The target is the UPF0102 protein EDC28_101475 from Gammaproteobacteria.

Target sequence: MLFRLFPSKTAKGRHFEQDAERWLIKQGLSAVARNVRYRGGELDLVMRDGPLWVFVEVKYRQQQGFGGAHHAISQAQQQRLWQSARRYLAQQGLNEWDCQCRFDVMIYQGNQAPLWIKGAFDA

Starting nanobody, numbered sequentially along the chain: EVQLVESGGGLVQPGGSLTLSCAASGFTRSNYIMAWYRQAPGKKRELVAFIMSNGLKIYMDSVKGRFTISRDNAKNSVYLQMNSLRAEDTAVYYCAAKRMTSIGKSWGQGTLVTVSS

Modelled complex:
């Protein structure tokens, strides 16, 4: 058997990405793309909120000691995400300077409802 | 209100160098994109380079390897080092700033760069 129920991070990540997309649609966002891959980076979800491009990183964490600073996104990760977002916008004939853009994080922890962090890079 | 003041323009020979500076004031938050645009006579204003507060830089293809954008967050200043200048670099250069989530841009008055024999 090559797969298990809730298998490797990649397959489990796709499950949470699909769930996050549906959840965000219920919040009024429009889905544009999933799992956009580039050399050296990947965008989990690309969404729109009216004129706003919303790039969403979906994270899964095992149920952990609490409270931690698990909301933070490292500078290295921010760089990779922005490079990927810039490439995506360029493929649309746009750049981030001429658009409204935001990065959000969706966090799944255990079986709890997801935590949606808007503007995670604006901290 | 964000205010932007450019300086450093002038007349320079082909192959020469100039450094443009842009002093910014009125920032209440550090998460602004700063950029240089240019407008040659009869042409549309075009993005030359931008820099984020975290140091990410983007250049138009025609200036890669010749121009360097940099930022001093402590002084709220952005710089454009222009090397190996060509006649087609002749333009009024504008400093600009915006937040990522906004469509509104703040603009400086511009500084003229002339590349001429």
């Amino acid at each position: 058997m090559l797969f298990r129920l809730f298998p490797s991070k990649t397959a489990k990540g796709r499950h949470f990405e699909q769930d996050a997309e549906r959840w965000l649609i219920k919040q009024g966002l429009s889905a544009v793309a999933r799992n956009v891959r580039y050399r050296g980076g990947e965008l989990d979800l690309v969404m729109r909120d009216g004129p706003l491009w919303v790039f969403v990183e979906v994270k899964y964490r095992q149920q952990q000691g609490f409270g931690g600073a698990h909301h933070a996104i490292s500078q290295a990760q921010q760089q990779r995400l922005w490079q990927s977002a810039r490439r995506y916008l360029a493929q649309q004939g746009l750049n981030e300077w001429d658009c409204q853009c935001r990065f959000d994080v969706m966090i799944y922890q255990g079986n709890q409802a997801p935590l949606w962090i808007k503007g995670a890079f604006d901290a | 209100e964000v205010q932007l003041v450019e300086s450093g323009g002038g007349l320079v020979q082909p192959g020469g160098s100039l450094t443009l500076s842009c002093a910014a004031s009125g920032f209440t938050r550090s998460n602004y994109i700063m950029a240089w645009y240019r407008q040659a006579p009869g042409k549309k204003r075009e993005l030359v380079a931008f820099i984020m507060s975290n140091g990410l830089k983007i250049y138009m293809d025609s200036v890669k390897g010749r121009f360097t954008i940099s930022r001093d967050n402590a002084k709220n200043s952005v710089y454009l080092q222009m090397n190996s200048l060509r006649a087609e670099d002749t333009a009024v250069y504008y400093c600009a700033a915006k937040r990522m989530t906004s469509i509104g841009k703040s603009w400086g008055q511009g500084t003229l760069v002339t590349v001429s024999s």

All structures and mutation effects described here come from computation, not from experiment.

## Round 1: Asn31 and Leu56

The binder's Asn31 hydrogen-bonds to target Asp122, and its Leu56 rests against target Gln83. What happens with aspartate in place of Asn31 and threonine in place of Leu56?

Predicted binding is improved, and this variant becomes the parent sequence, the one that later mutations build on and must beat. Asp31 sits near the like-charged Asp122, and Thr56 only grazes target Arg86, so the gain may arise elsewhere. Binder Leu47 now meets target Trp97, while binder Met52 and Ser53 engage target Ala123. Neither mutation can be credited alone.

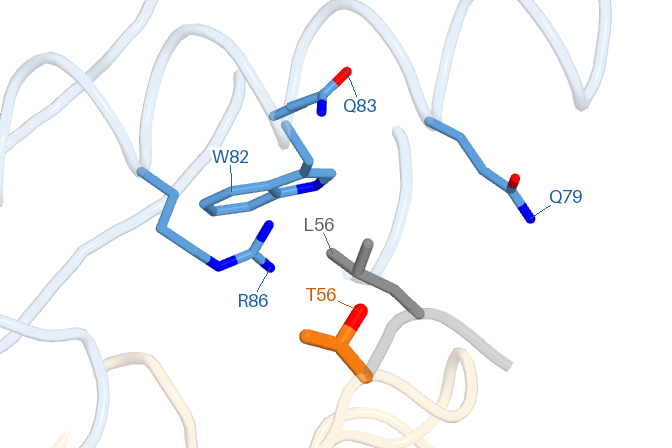
Threonine (orange) in place of Leu56 (gray), with target Gln79, Trp82, Gln83 and Arg86 in blue. Dashes in these pictures mark polar contacts in a single prediction; the text follows the consensus of the predictions, so the two can differ.

## Round 2: Ala35 and Lys98

Binder Ala35 and Lys98 both lie against target Trp97, and the lysine also hydrogen-bonds to the target backbone at Glu96 and Cys99. How does methionine fare in place of each?

Predicted affinity decreases sharply, and the binder cannot be placed reliably. Methionine cannot make lysine's side-chain hydrogen bonds, and at position 35 it may crowd Trp97.

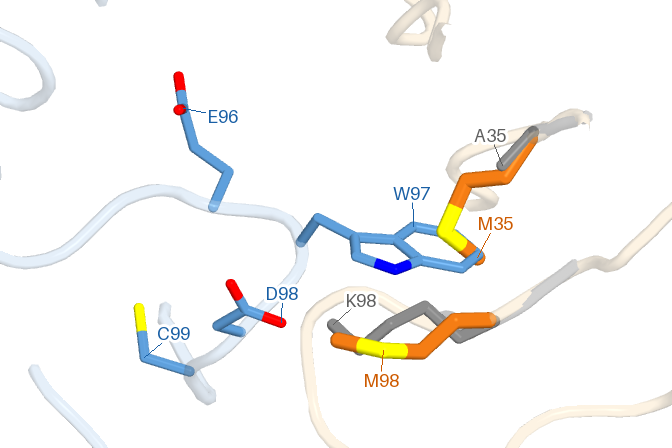
Methionines in place of Ala35 and Lys98, overlaid on the parent's pose beside target Glu96 to Cys99.

## Round 3: Ile33 and Met34

Binder Ile33 presses against target Glu96 and Trp97, while its neighbor Met34 only brushes Trp97. What follows from valine in place of Ile33 and glutamine in place of Met34?

The pair is computed to be highly unfavorable, with no dependable model of the complex. The shorter valine may loosen the packing, or glutamine may disturb the nanobody's core, where residue 34 usually points.

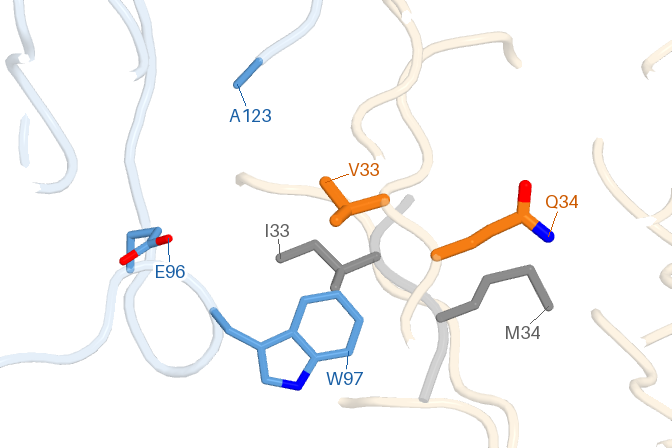
Valine in place of Ile33 and glutamine in place of Met34, with target Glu96, Trp97 and Ala123.

## Round 4: Lys98 and Ser102

Binder Lys98 bonds to the target backbone and lies along target Trp97, whereas binder Ser102 scarcely reaches target Cys99 and Gln100. What about leucine in place of Lys98 and glutamate in place of Ser102?

These mutations are expected to hurt badly, and the binder's position becomes uncertain. Possible causes are the loss of lysine's hydrogen bonds and a more negative loop facing target Glu96 and Asp98.

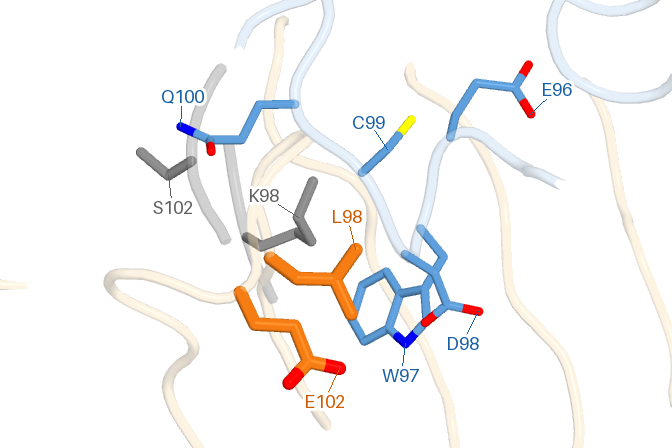
Leucine in place of Lys98 and glutamate in place of Ser102, overlaid on the parent's pose beside target Glu96 to Gln100.

## Round 5: Phe50 and Lys98

Binder Phe50 contacts target Asn95 and, like binder Lys98, target Trp97. Does tryptophan in place of Phe50, with arginine in place of Lys98, help or hurt?

Predicted binding is greatly reduced, and no convincing arrangement emerges. Both mutations keep their chemical class but add bulk, which suggests limited room around Trp97, though either could be responsible.

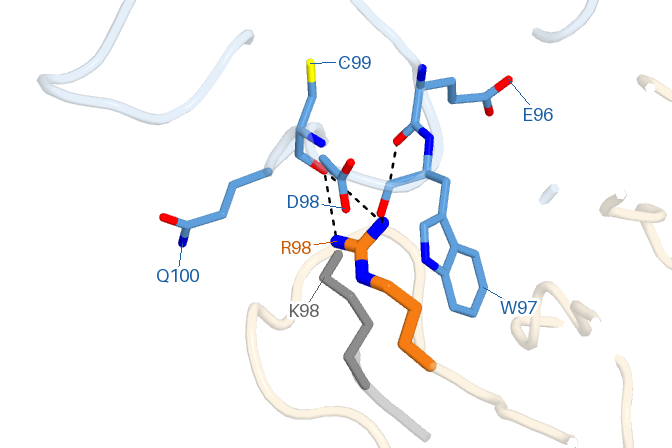
Arginine in place of Lys98, with target Glu96 to Gln100.

## Round 6: Met52

Binder Met52 touches target Glu96 and Ala123. What does tyrosine in place of Met52 do?

Predicted affinity decreases steeply, leaving no trustworthy contacts to inspect. A rigid ring probably fits poorly where the slim, flexible methionine lies.

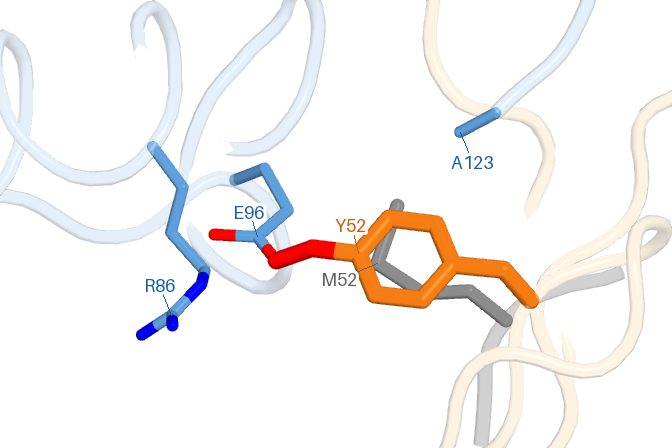
Tyrosine in place of Met52, with target Arg86, Glu96 and Ala123.

## Round 7: Met100 and Ile103

Binder Met100 touches target Trp82, Glu96 and Ala123 and shares a backbone hydrogen bond with target Cys101. Binder Ile103 leans on target Cys99 and Gln100. How do glutamate in place of Met100 and methionine in place of Ile103 perform?

They are computed to be unfavorable, and the binding geometry is unresolved. An acidic side chain beside Trp82 and Glu96 is a plausible cause, but the two effects cannot be separated.

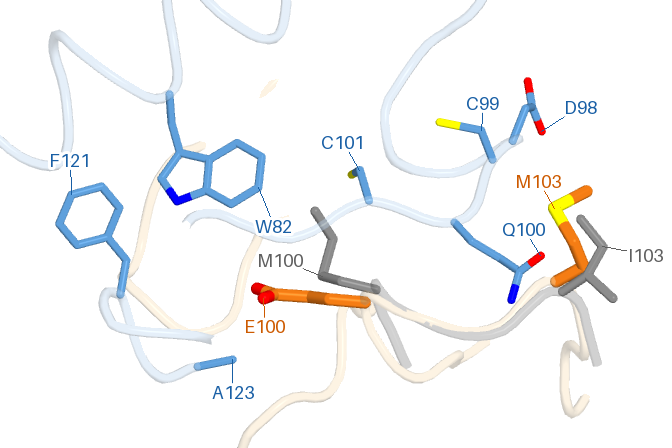
Glutamate in place of Met100 and methionine in place of Ile103, with target Trp82, Asp98 to Cys101, and Ala123.

## Round 8: Ile33 and Thr101

Binder Ile33 sits on target Glu96 and Trp97. Binder Thr101 contacts target Leu52 and Arg102, and its backbone bonds to target Gln100. What is the effect of arginine in place of Ile33 and serine in place of Thr101?

Predicted binding is much reduced, with no reliable placement. Arginine may be too long and polar for the spot, and serine gives up a methyl group that could aid packing.

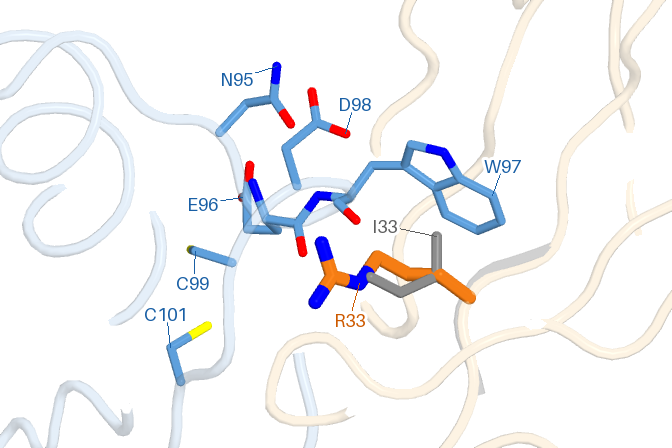
Arginine in place of Ile33, overlaid on the parent's pose beside target Asn95 to Cys99.

## Round 9: Phe50

The ring of binder Phe50 lies against target Asn95 and Trp97. What happens with arginine in place of Phe50?

This mutation is expected to hurt. Arg50 still meets Trp97, but the binder shifts. Its Ser53 bonds to target Arg86 and Glu96 instead of Ala123, its Leu47 leaves Trp97, and its Met52 leaves Ala123. The phenyl ring seems to help seat the binder.

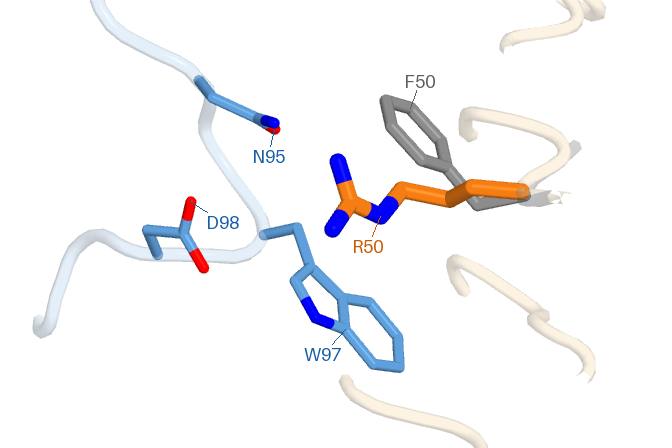
Arginine in place of Phe50, with the parent overlaid on the new pose beside target Asn95, Trp97 and Asp98.

## Round 10: Ile33

Binder Ile33 offers a nonpolar surface to target Glu96 and Trp97. How does glutamate in place of Ile33 compare?

It is computed to be strongly unfavorable, and the model settles on no clear complex. Lost hydrophobic packing is a likely reason, perhaps compounded by repulsion from Glu96.

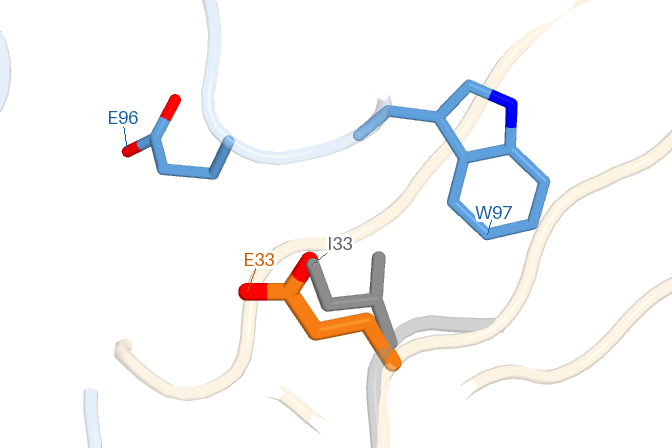
Glutamate in place of Ile33, overlaid on the parent's pose beside target Glu96 and Trp97.

## Round 11: Asn54

Binder Asn54 touches target Ala123, and their backbones share a hydrogen bond. What does lysine in place of Asn54 do?

Predicted affinity increases greatly, making this the new parent sequence. Lys54 hydrogen-bonds to target Gln78 and lies along target Asp122 and Ala123, although binder Ser53 loses its bond to Ala123. A long, positive side chain probably suits this acidic end of the target.

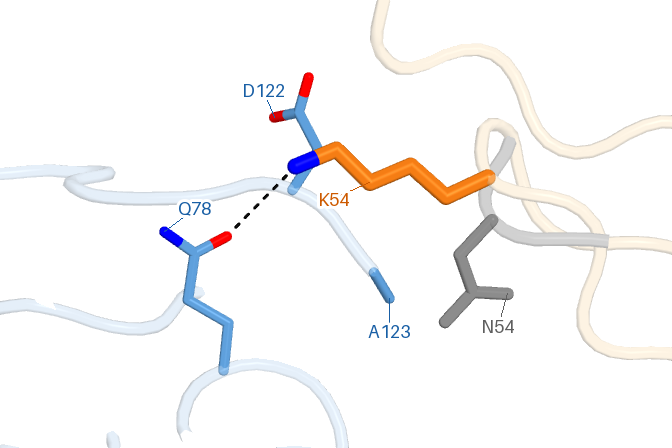
Lysine in place of Asn54, with target Gln78, Asp122 and Ala123.

## Round 12: Ile58

Binder Ile58 makes only glancing contact with target Arg86. What comes of glutamine in place of Ile58?

Predicted binding is essentially unchanged, so the parent sequence keeps isoleucine. Gln58 just skims target Asn95, and binder Lys54 adds a bond to the backbone of target Asp122. Position 58 appears peripheral.

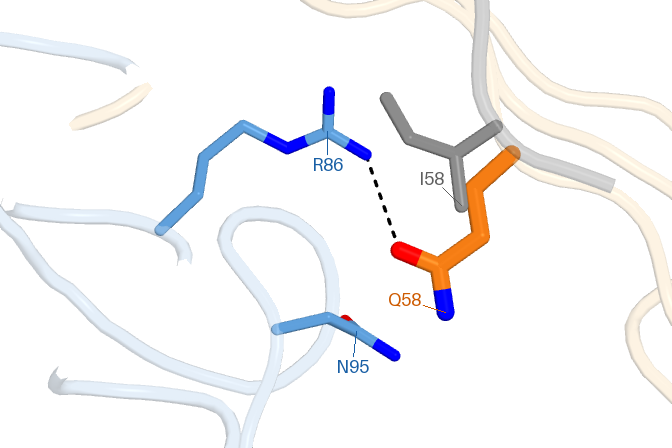
Glutamine in place of Ile58, with target Arg86 and Asn95.

## Round 13: Ile33 and Ile58

Binder Ile33 contacts target Glu96 and Trp97, and binder Ile58 grazes target Arg86. What about methionine in place of Ile33 together with glutamine in place of Ile58?

Predicted binding is reduced. Met33 keeps both partners and Gln58 hydrogen-bonds to Arg86, so the contacts do not explain the loss. Since Gln58 alone is neutral, methionine is the likelier cause, perhaps because it lacks isoleucine's branched shape.

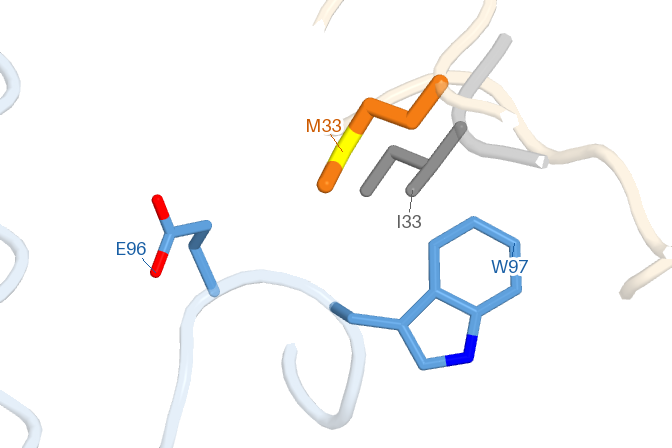
Methionine in place of Ile33, with target Glu96 and Trp97.

## Round 14: Lys54 and Met100

Binder Lys54 reaches target Gln78, Asp122 and Ala123, while binder Met100 rests on target Trp82 and Cys101. How do arginine in place of Lys54 and valine in place of Met100 fare?

The pair is expected to help, and both enter the parent sequence. Arg54 hydrogen-bonds to target Gln75 and Gln78 and to the backbone of Asp122 and Ala123. Val100 sheds methionine's packing but keeps the backbone bond to Cys101, and binder Asp31 gains contacts with Asp122 and Ala123. Arginine's wider bonding may contribute, though this round does not isolate it.

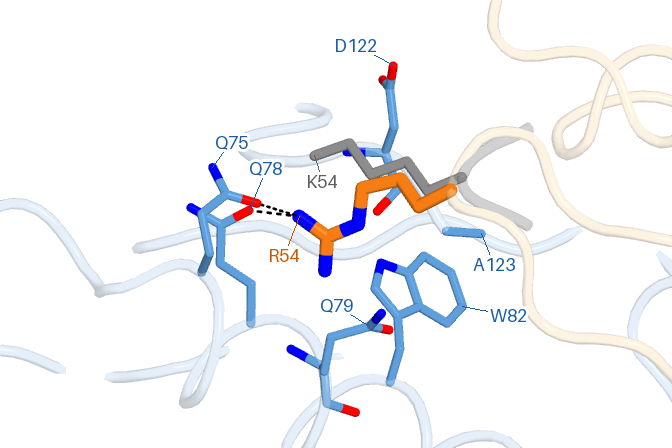
Arginine in place of Lys54, with target Gln75, Gln78, Asp122 and Ala123.

## Round 15: Val100

Binder Val100 holds target Cys101 through its backbone alone. What happens with methionine back in place of Val100, while Arg54 stays?

Predicted affinity decreases, so valine itself matters in this setting. Met100 touches target Trp82, Cys101 and Ala123, yet binder Asp31 and Arg54 each lose a hydrogen bond to Ala123. The smaller valine may let the target's tail settle against them.

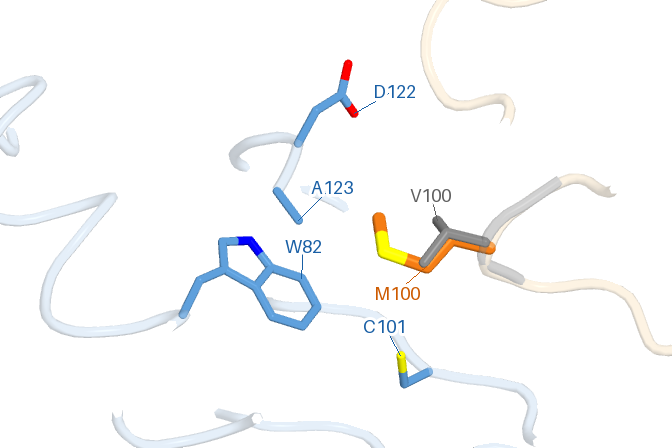
Methionine in place of Val100, with target Trp82, Cys101, Asp122 and Ala123.

## Round 16: Ser53 and Lys57

Binder Ser53 lightly brushes target Asp122 and Ala123, and binder Lys57 has no lasting partner on the target. What results from glycine in place of Ser53 and threonine in place of Lys57?

The combination is computed to be unfavorable. Gly53 gains a backbone bond to Ala123 as binder Asp31 loses its own bond there, and Thr57 makes no steady contact. Glycine may loosen the loop, but the contacts give no clear answer.

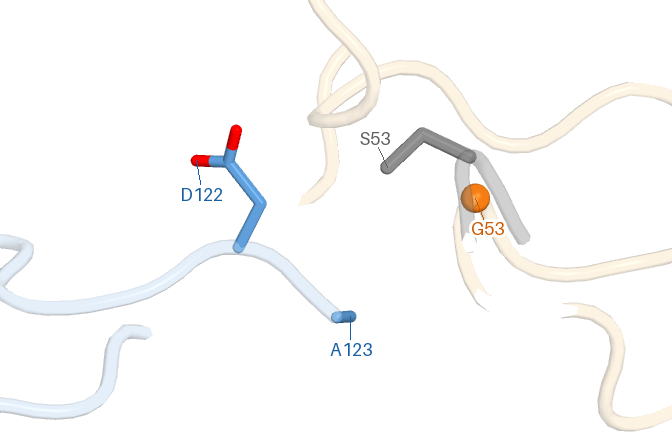
Glycine in place of Ser53, with target Asp122 and Ala123.

## Round 17: Phe50 and Thr101

Binder Phe50 meets target Asn95 and Trp97, and binder Thr101 meets target Gln100 and Arg102. Do tyrosine in place of Phe50 and isoleucine in place of Thr101 help or hurt?

Predicted binding is sharply reduced. Both positions keep their partners, Tyr50 bonds to target Glu96, and binder Lys105 forms a salt bridge with target Asp98. Binder Arg54 loses its backbone bond to target Ala123, but that hardly explains so large a drop.

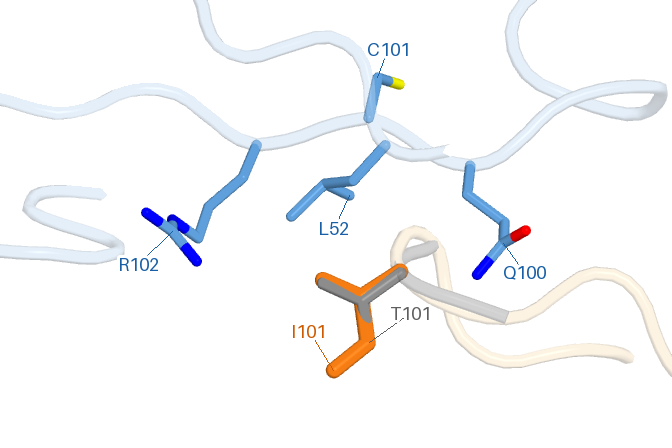
Isoleucine in place of Thr101, with target Leu52 and Gln100 to Arg102.

## What the predictions favor

The best design comes from round 14 and carries Asp31, Arg54, Thr56 and Val100. Its predicted binding is greatly improved over the start, and its interface is modelled with confidence.

Final sequence: EVQLVESGGGLVQPGGSLTLSCAASGFTRSDYIMAWYRQAPGKKRELVAFIMSRGTKIYMDSVKGRFTISRDNAKNSVYLQMNSLRAEDTAVYYCAAKRVTSIGKSWGQGTLVTVSS

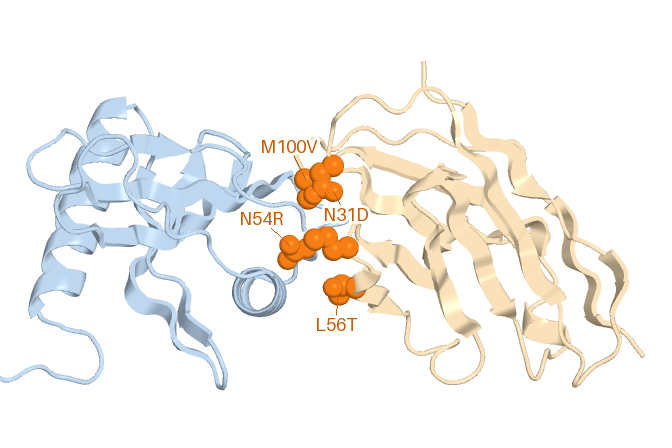
The final complex, with the target pale blue, the binder pale orange and side chains that differ from the start as orange spheres.

The predictions favor a snug pocket for target Trp97, formed by binder Ile33, Ala35, Tyr37, Leu47, Phe50, Ala96, Lys98 and Lys105. Isoleucine is preferred at 33 and phenylalanine at 50. Lysine at 98 also bonds to the target backbone and seems worth keeping, although it is only ever replaced alongside another mutation.

Near the target's tail, the models prefer flexible methionine at binder position 52 and a long, positive side chain at 54 that reaches target Gln78 and Asp122. Binder positions 100 and 101 hold the target strand from Gln100 to Arg102 through backbone bonds, with compact valine favored at 100 when Arg54 is present. Position 58 accepts isoleucine or glutamine.

The predictions argue against charge at binder positions 33 and 50, tyrosine at 52 and, less directly, extra bulk around target Trp97. They also caution against judging a mutation by the contacts it adds, since several variants gain hydrogen bonds while their predicted affinity decreases.